The target was the phosphotransferase system EIIB component type 2/3 domain-containing protein from Vagococcus acidifermentans.

Target sequence: MIESRMPVSTEKIKQIVVVCYSGMATSAMGASILSRLCKEAGVDLPIHYQSVWQVDDDEGLLVVTQPELMQLAHERLPKAQTYVVANGLDYAGYAALAAMLSCPQTES

Starting minibinder sequence: DIIRDFFKGGKARGILYMYRNGKYIDASDKFTVKSASEMRELIEPAKDFIRNNSKSKNISVVLVRKGDVLTVTVKDPKYAFVFVLTPQ

Backbone model:
């Protein structure tokens, strides 16, 4: 089986939230890493961090999560898109997301 | 350069601790820092967070190495991010 790398549908995204379960260290750093990378890539989207329990579901929301929170995020936020990083300081994961956001899906 | 010398031995394993108003808030899971360059790249987002949430212009970066442990602290009076690194 070829590893599936499902791209995020960037056209719908109006804001990004980096989530954690109850702590703030990794979501705060993750949001800052992603903000810096997005700024460097010319992506101008609002980026926040919050507990997964306090996020309001929305079709324009991209939720950046860690593997252990993926199921909870899907259950609480079924309208939002999700992107999984290996951990809160997965610089490569955030860089891949920023690159994806900077290169919108093929122009219509 | 204390960061460069630390990473001459290769990758490091780290834990990031966050403090607010002198109180412990949270810690990360263990992560890998592959190089001195990658460690320096992590300092800048920590500064950005403090800049945005404390409006401080006086952010200090403190580097302390004791044996095999390198501690990188990015702080102002309100927030501190403490990276504790050991060789992997």
């Amino acid at each position: 089986m070829i590893e599936s790398r499902m791209p995020v549908s960037t056209e719908k995204i109006k804001q990004i939230v980096v989530v954690c379960y109850s702590g703030m260290a990794t979501s705060a750093m993750g949001a800052s890493i992603l903000s810096r990378l997005c700024k460097e890539a010319g992506v101008d989207l609002p980026i926040h961090y919050q507990s997964v329990w306090q996020v309001d579901d929305d079709e324009g929301l991209l939720v950046v999560t860690q593997p252990e929170l993926m199921q909870l995020a899907h259950e609480r936020l079924p309208k939002a898109q999700t992107y999984v990083v290996a951990n809160g300081l997965d610089y490569a994961g955030y860089a891949a997301l920023a690159a994806m956001l900077s290169c919108p899906q093929t122009e219509s | 350069d204390i960061i460069r010398d630390f990473f001459k031995g290769g990758k490091a394993r780290g834990i990031l601790y966050m403090y607010r108003n002198g109180k412990y808030i949270d810690a990360s899971d263990k992560f890998t820092v592959k190089s001195a360059s990658e460690m320096r790249e992590l300092i800048e987002p920590a500064k950005d967070f403090i800049r945005n949430n404390s409006k401080s212009k006086n952010i200090s970066v403190v580097l302390v190495r004791k044996g095999d442990v390198l501690t990188v602290t990015v702080k102002d009076p309100k927030y501190a991010f403490v990276f504790v690194l050991t060789p992997q």

All structures, and all gains or losses in binding, were computed rather than measured.

## Design 1: L42H

The starting binder served as the first baseline, the best design so far. L42H replaced a leucine in its second helix that grazed target M29, I33 and Y91. Predicted affinity was far lower, and the complex could not be modelled reliably. A polar ring was probably ill suited to these largely nonpolar neighbours.

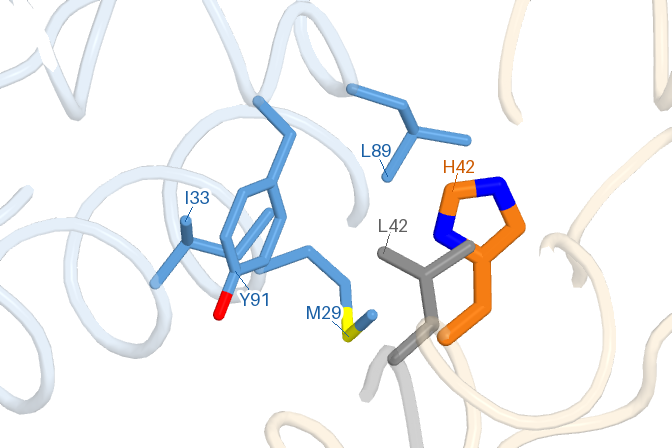
L42H near target M29, I33, L89 and Y91, with the old side chain gray, the new one orange and target residues blue. Throughout, dashed lines are the polar contacts of just the one model drawn; the description keeps to bonds found in a majority of the models.

## Design 2: P45A

P45A changed a proline in the same helix that rested against target S32 and I33. It was predicted to improve binding greatly and became the baseline. Alanine kept those contacts and added a backbone hydrogen bond to S32. Binder E38 reached target Y91, and binder E41 paired with target R36, though close to the like-charged E40. Binder D26 lost its contact with target G23 and its hydrogen bond to M24. Proline lacks a backbone NH and strains helices, so alanine probably let this helix seat better.

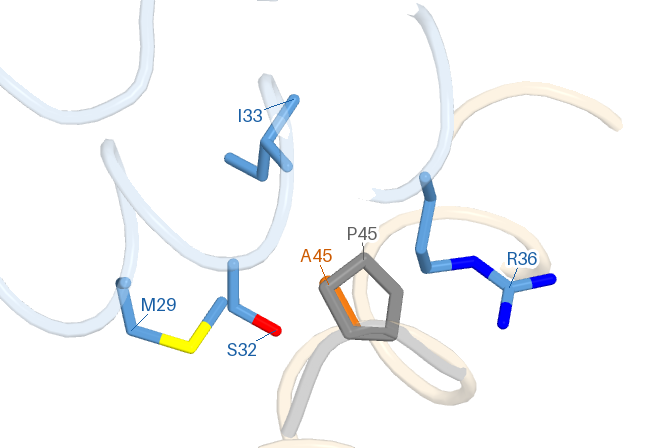
P45A with target M29, S32, I33 and R36.

## Design 3: D26E

D26E lengthened an acidic side chain on the binder's second strand, where it touched target M24. Predicted affinity was essentially unchanged, and the baseline stayed. Glutamate hydrogen-bonded to target S22 and lay against A25, apparently trading one contact for others of similar worth.

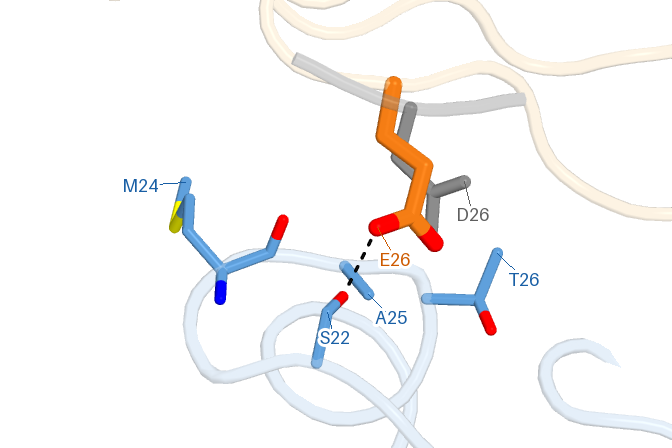
D26E with target S22, M24, A25 and T26.

## Design 4: D29M, F31L, A45P, F81L

D29M removed a binder loop charge near target E68, while F31L and F81L shrank strand residues touching target L89 and M29, respectively. A45P restored proline opposite target S32 and I33. The combination was predicted to impair binding severely, and no dependable binding mode emerged. Proline was a suspect given design 2, but the smaller hydrophobic side chains could also have contributed.

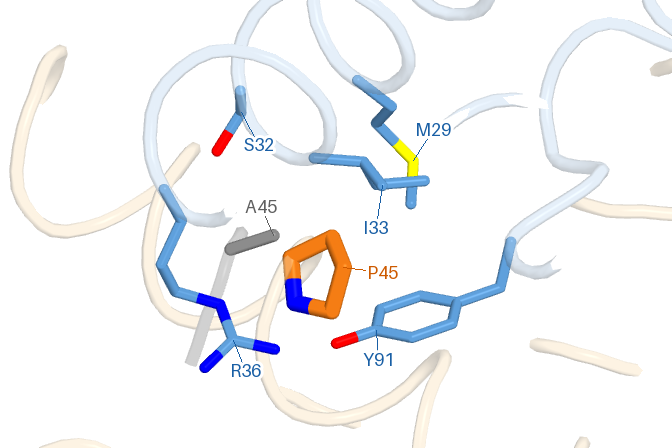
A45P with target M29, S32, I33, R36 and Y91.

## Design 5: N53H

N53H altered a residue of the binder's second helix that only brushed target Y49. Predicted affinity fell. Histidine made the same marginal contact, so the contacts did not explain the loss.

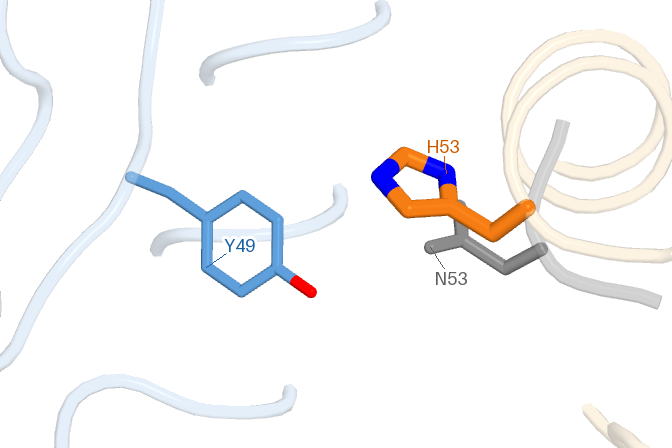
N53H beside target Y49.

## Design 6: F49Y

F49Y added a hydroxyl to the binder ring lying against target A28 and Y49. This was predicted to impair binding. The tyrosine kept both contacts and even hydrogen-bonded to target Y49. A new hydrogen bond need not be a net gain, and this one may not have repaid the cost of taking the hydroxyl out of water.

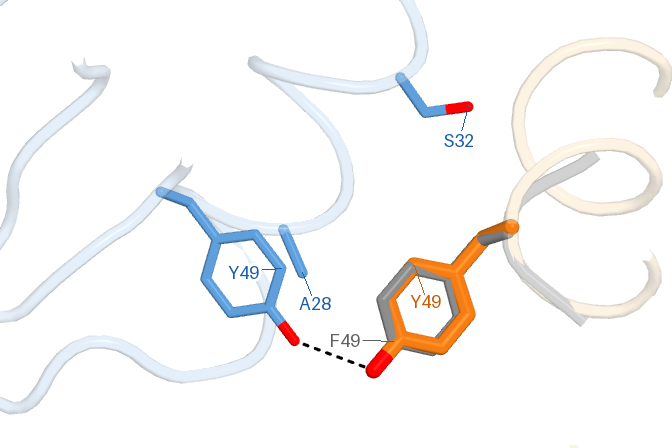
Binder F49Y with target A28, S32 and Y49.

## Design 7: K30L, F31Y, E41N, A45P

K30L changed a binder loop residue skimming target N87, and F31Y the ring against target L89. E41N removed the salt bridge partner of target R36, and A45P again put proline opposite target S32 and I33. Predicted affinity was lower than the baseline's. Binder L30 made no lasting contact, Y31 still met target L89, and N41 kept only its contact with target Y91. The backbone hydrogen bond from position 45 disappeared, as did packing of binder E38 with target Y91 and binder D48 with target R36. Several gains of design 2 were thus undone, though no single substitution could be blamed.

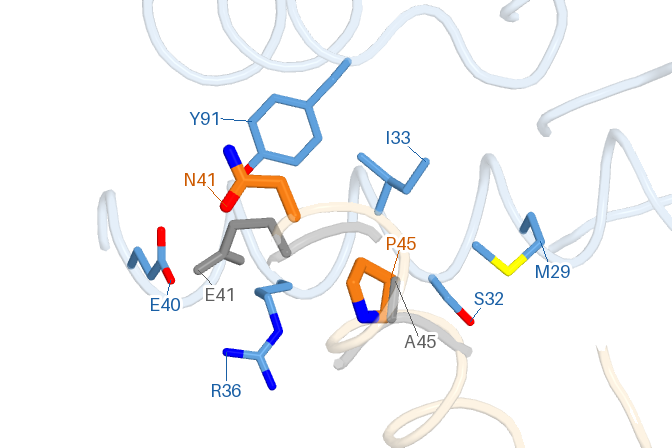
A45P and E41N with target M29, S32, I33, R36, E40 and Y91.

## Design 8: I25Y

I25Y enlarged a residue on the binder's second strand that touched target M24. The substitution was predicted to weaken binding. Tyrosine lay against target A25 instead. Losing the methionine contact, or the strand-favoring branched shape of isoleucine, may have been the cost.

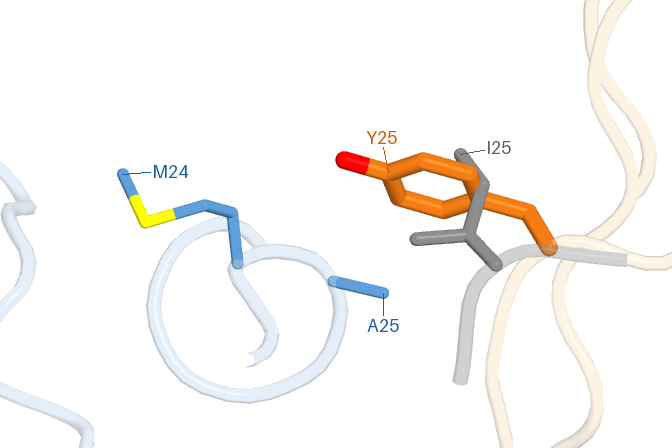
I25Y with target M24 and A25.

## Design 9: F31D, E38K, E44R, F83I

F31D and F83I replaced binder rings touching target L89 and M29, respectively. E38K and E44R reversed charges that lay against target Y91 and R36. Predicted affinity dropped sharply, and the binder's placement became uncertain. An aspartate against leucine and an arginine facing another arginine were both plausible causes, but their effects could not be separated.

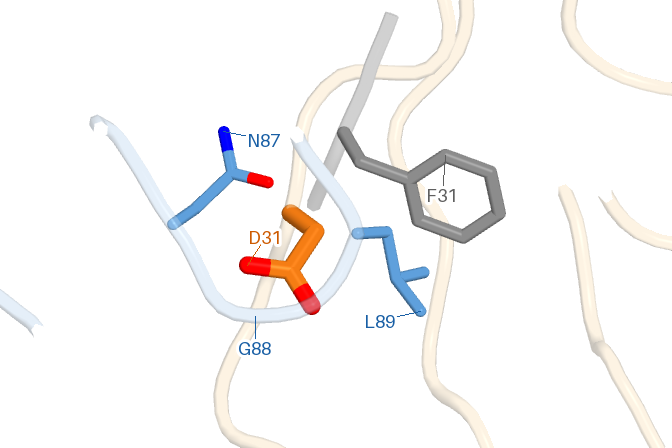
F31D with target N87, G88 and L89.

## Design 10: A46I

A46I enlarged a small residue of the binder's second helix that sat against target M29. It was predicted to impair binding heavily. Isoleucine still touched M29, and binder F49 now did too, but binder F83 lost its contact with it. The branched side chain probably crowded the space around the methionine, so a more hydrophobic residue gave a poorer fit.

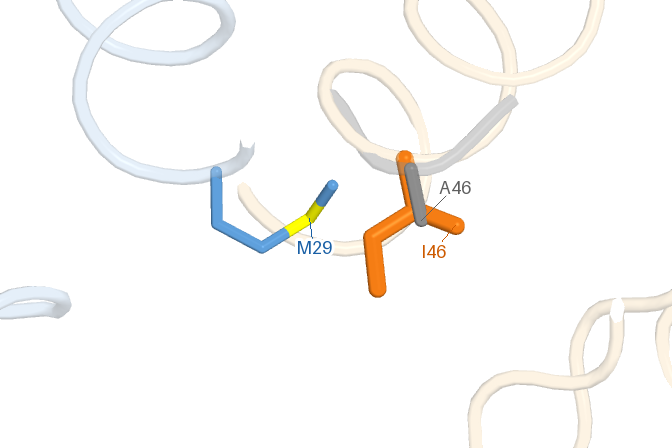
A46I against target M29.

## Design 11: D26E, E41R, F49V, K55D

D26E returned at the position touching target M24. E41R reversed a charge that paired with target R36, touched Y91 and lay near E40. F49V shrank the ring against target A28 and Y49, and K55D changed a binder loop residue with no stable target contact. Predicted affinity was higher, and all four substitutions entered the baseline.

Binder R41 formed a salt bridge with target E40 and a hydrogen bond with Y91. Binder E26 hydrogen-bonded to target T26 and the A25 backbone, V49 nestled against target A28 and M29, and D55 stayed clear of the target. Binder A45 also reached target M29, and D48 gained a hydrogen bond to target S32. Around target R36, binder E44 and D48 lost packing and the like-charged R51 drew close. Turning repulsion from target E40 into attraction was a plausible source of the gain, but E41R was never tested alone.

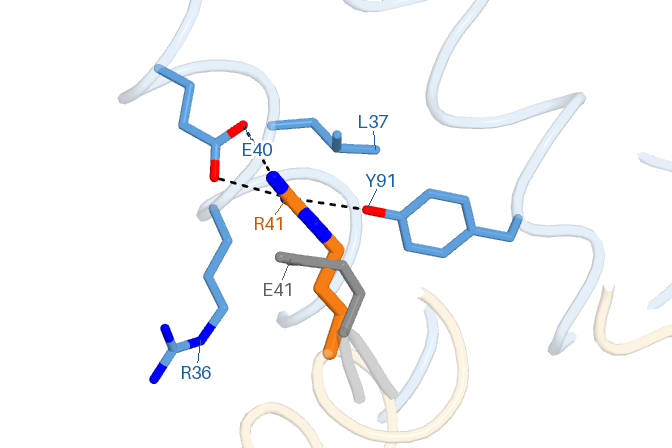
E41R with target R36, L37, E40 and Y91.

## Design 12: A45P

A45P was now made alone, replacing an alanine that touched target M29 and hydrogen-bonded through its backbone to S32. Predicted affinity was much lower. Proline touched target M29, S32, I33 and R36 and kept the hydrogen bond, but binder R41 lost its salt bridge to target E40. That hydrogen bond therefore could not fully explain alanine's advantage. More likely, proline disturbed the helix and the placement of residue 41, one turn away.

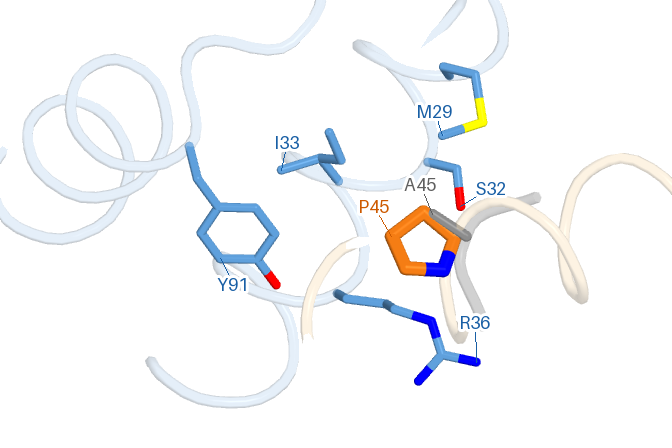
A45P with target M29, S32, I33, R36 and Y91.

## Design 13: S28T, K34S, A46R, D48S

S28T changed a binder loop residue at the fringe of target T26 and L89, and K34S another that grazed target A92. A46R replaced the alanine against target M29, and D48S removed the aspartate bonded to target S32 and R36. Together they were predicted to impair binding greatly, leaving no trustworthy model of the complex. Arginine probably fitted badly where isoleucine had already seemed too large, although losing the salt bridge to R36 may also have mattered.

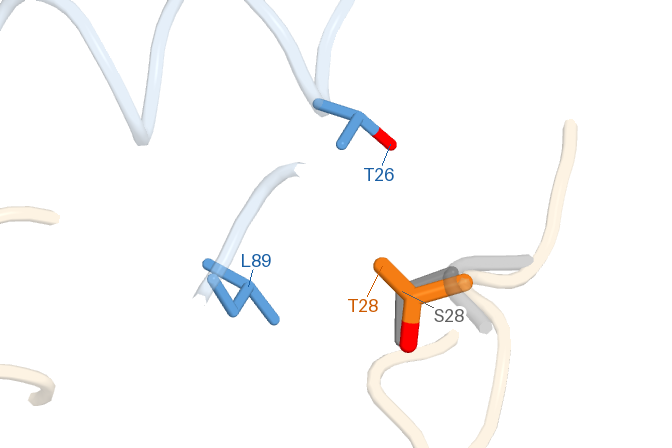
S28T, laid onto the earlier design's pose, with target T26 and L89.

## Design 14: L16M, E26A, K30I, A45L

L16M altered a residue on the binder's first strand that touched target M29 and L89. E26A removed the side chain hydrogen-bonded to target A25 and T26, and K30I changed a residue whose backbone bonded to target N87. A45L added bulk opposite target M29 and S32. Predicted affinity fell steeply, and the binding arrangement was unresolved. Crowding at position 45 and lost hydrogen bonds at position 26 were reasonable but unseparated explanations.

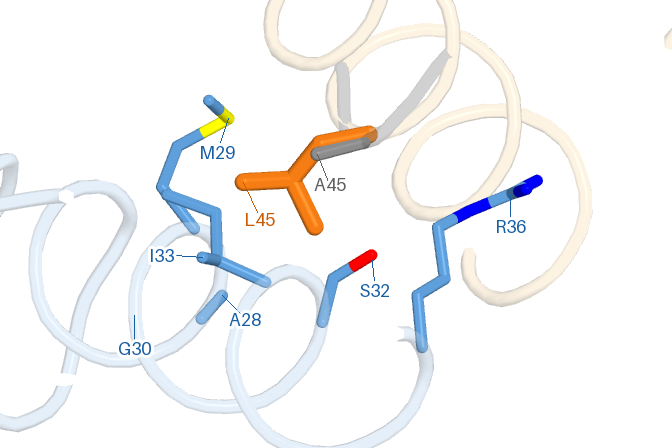
A45L, laid onto the earlier design's pose, with target A28, M29, G30, S32, I33 and R36.

## Design 15: E38I

E38I replaced a glutamate in the binder's second helix that leaned on target Y91. It was predicted to improve binding and was carried into the baseline. Isoleucine kept the contact, and binder E26 gained a hydrogen bond to the target T26 backbone. A nonpolar side chain probably suited the aromatic ring better, since it could be covered without burying a charge.

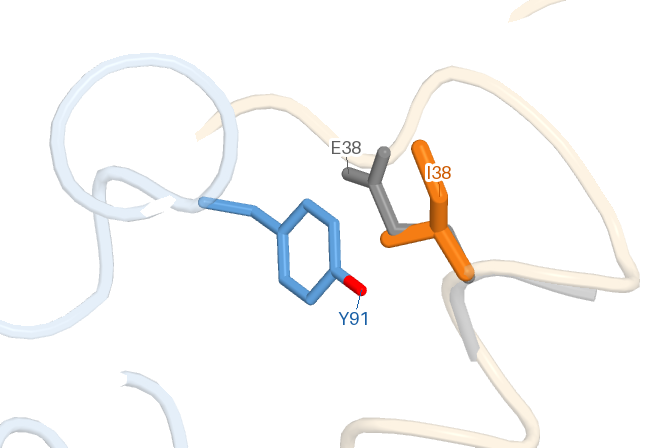
E38I beside target Y91.

## Design 16: E26W, F31Y, R41N, A45Y

E26W replaced the binder glutamate bonded to target A25 and T26, and F31Y modified the ring against target L89. R41N removed the arginine linked to target E40 and Y91, while A45Y put a large ring opposite target S32 and I33. Predicted affinity was far lower, and no convincing complex was obtained. Lost polar links and added bulk may both have contributed.

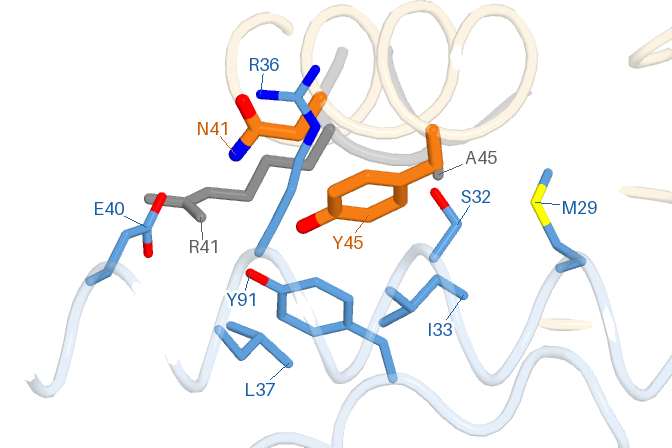
A45Y and R41N with target M29, S32, I33, R36, L37, E40 and Y91.

## What the predictions favored

Design 15 was the best overall, carrying D26E, E38I, E41R, P45A, F49V and K55D. Its interface was modelled with confidence, and its predicted affinity was far higher than the starting binder's.

Final sequence: DIIRDFFKGGKARGILYMYRNGKYIEASDKFTVKSASIMRRLIEAAKDVIRNNSDSKNISVVLVRKGDVLTVTVKDPKYAFVFVLTPQ

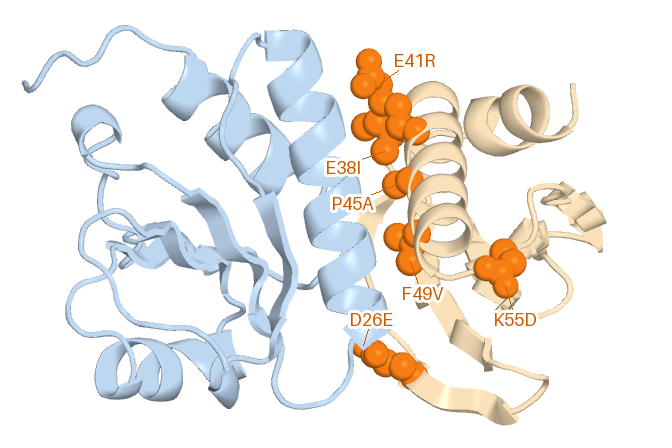
The whole final complex, with the target pale blue, the binder pale orange and side chains that differ from the start as orange spheres.

The predictions favored a close nonpolar fit around target M29, I33 and L89, supplied by binder L16, F31, L42, A45, A46, V49 and F81. Single substitutions gave the clearest support to alanine at binder positions 45 and 46, leucine at 42, and isoleucine at 38 against target Y91.

Around this core, the favored design placed matching polar groups: binder R41 toward target E40 and Y91, D48 toward target S32 and R36, and E26 toward target A25 and T26. Support for R41, D48 and V49 came only from combined substitutions, and E26 was neutral when tried alone.

The predictions argued against proline at binder position 45, added bulk at 46, histidine at 42 or 53, and tyrosine at 25 or 49. Large residues at 45 also appeared only in poor designs, though always with other substitutions. Above all, they favored an undistorted binder helix with small side chains facing target M29, S32 and I33.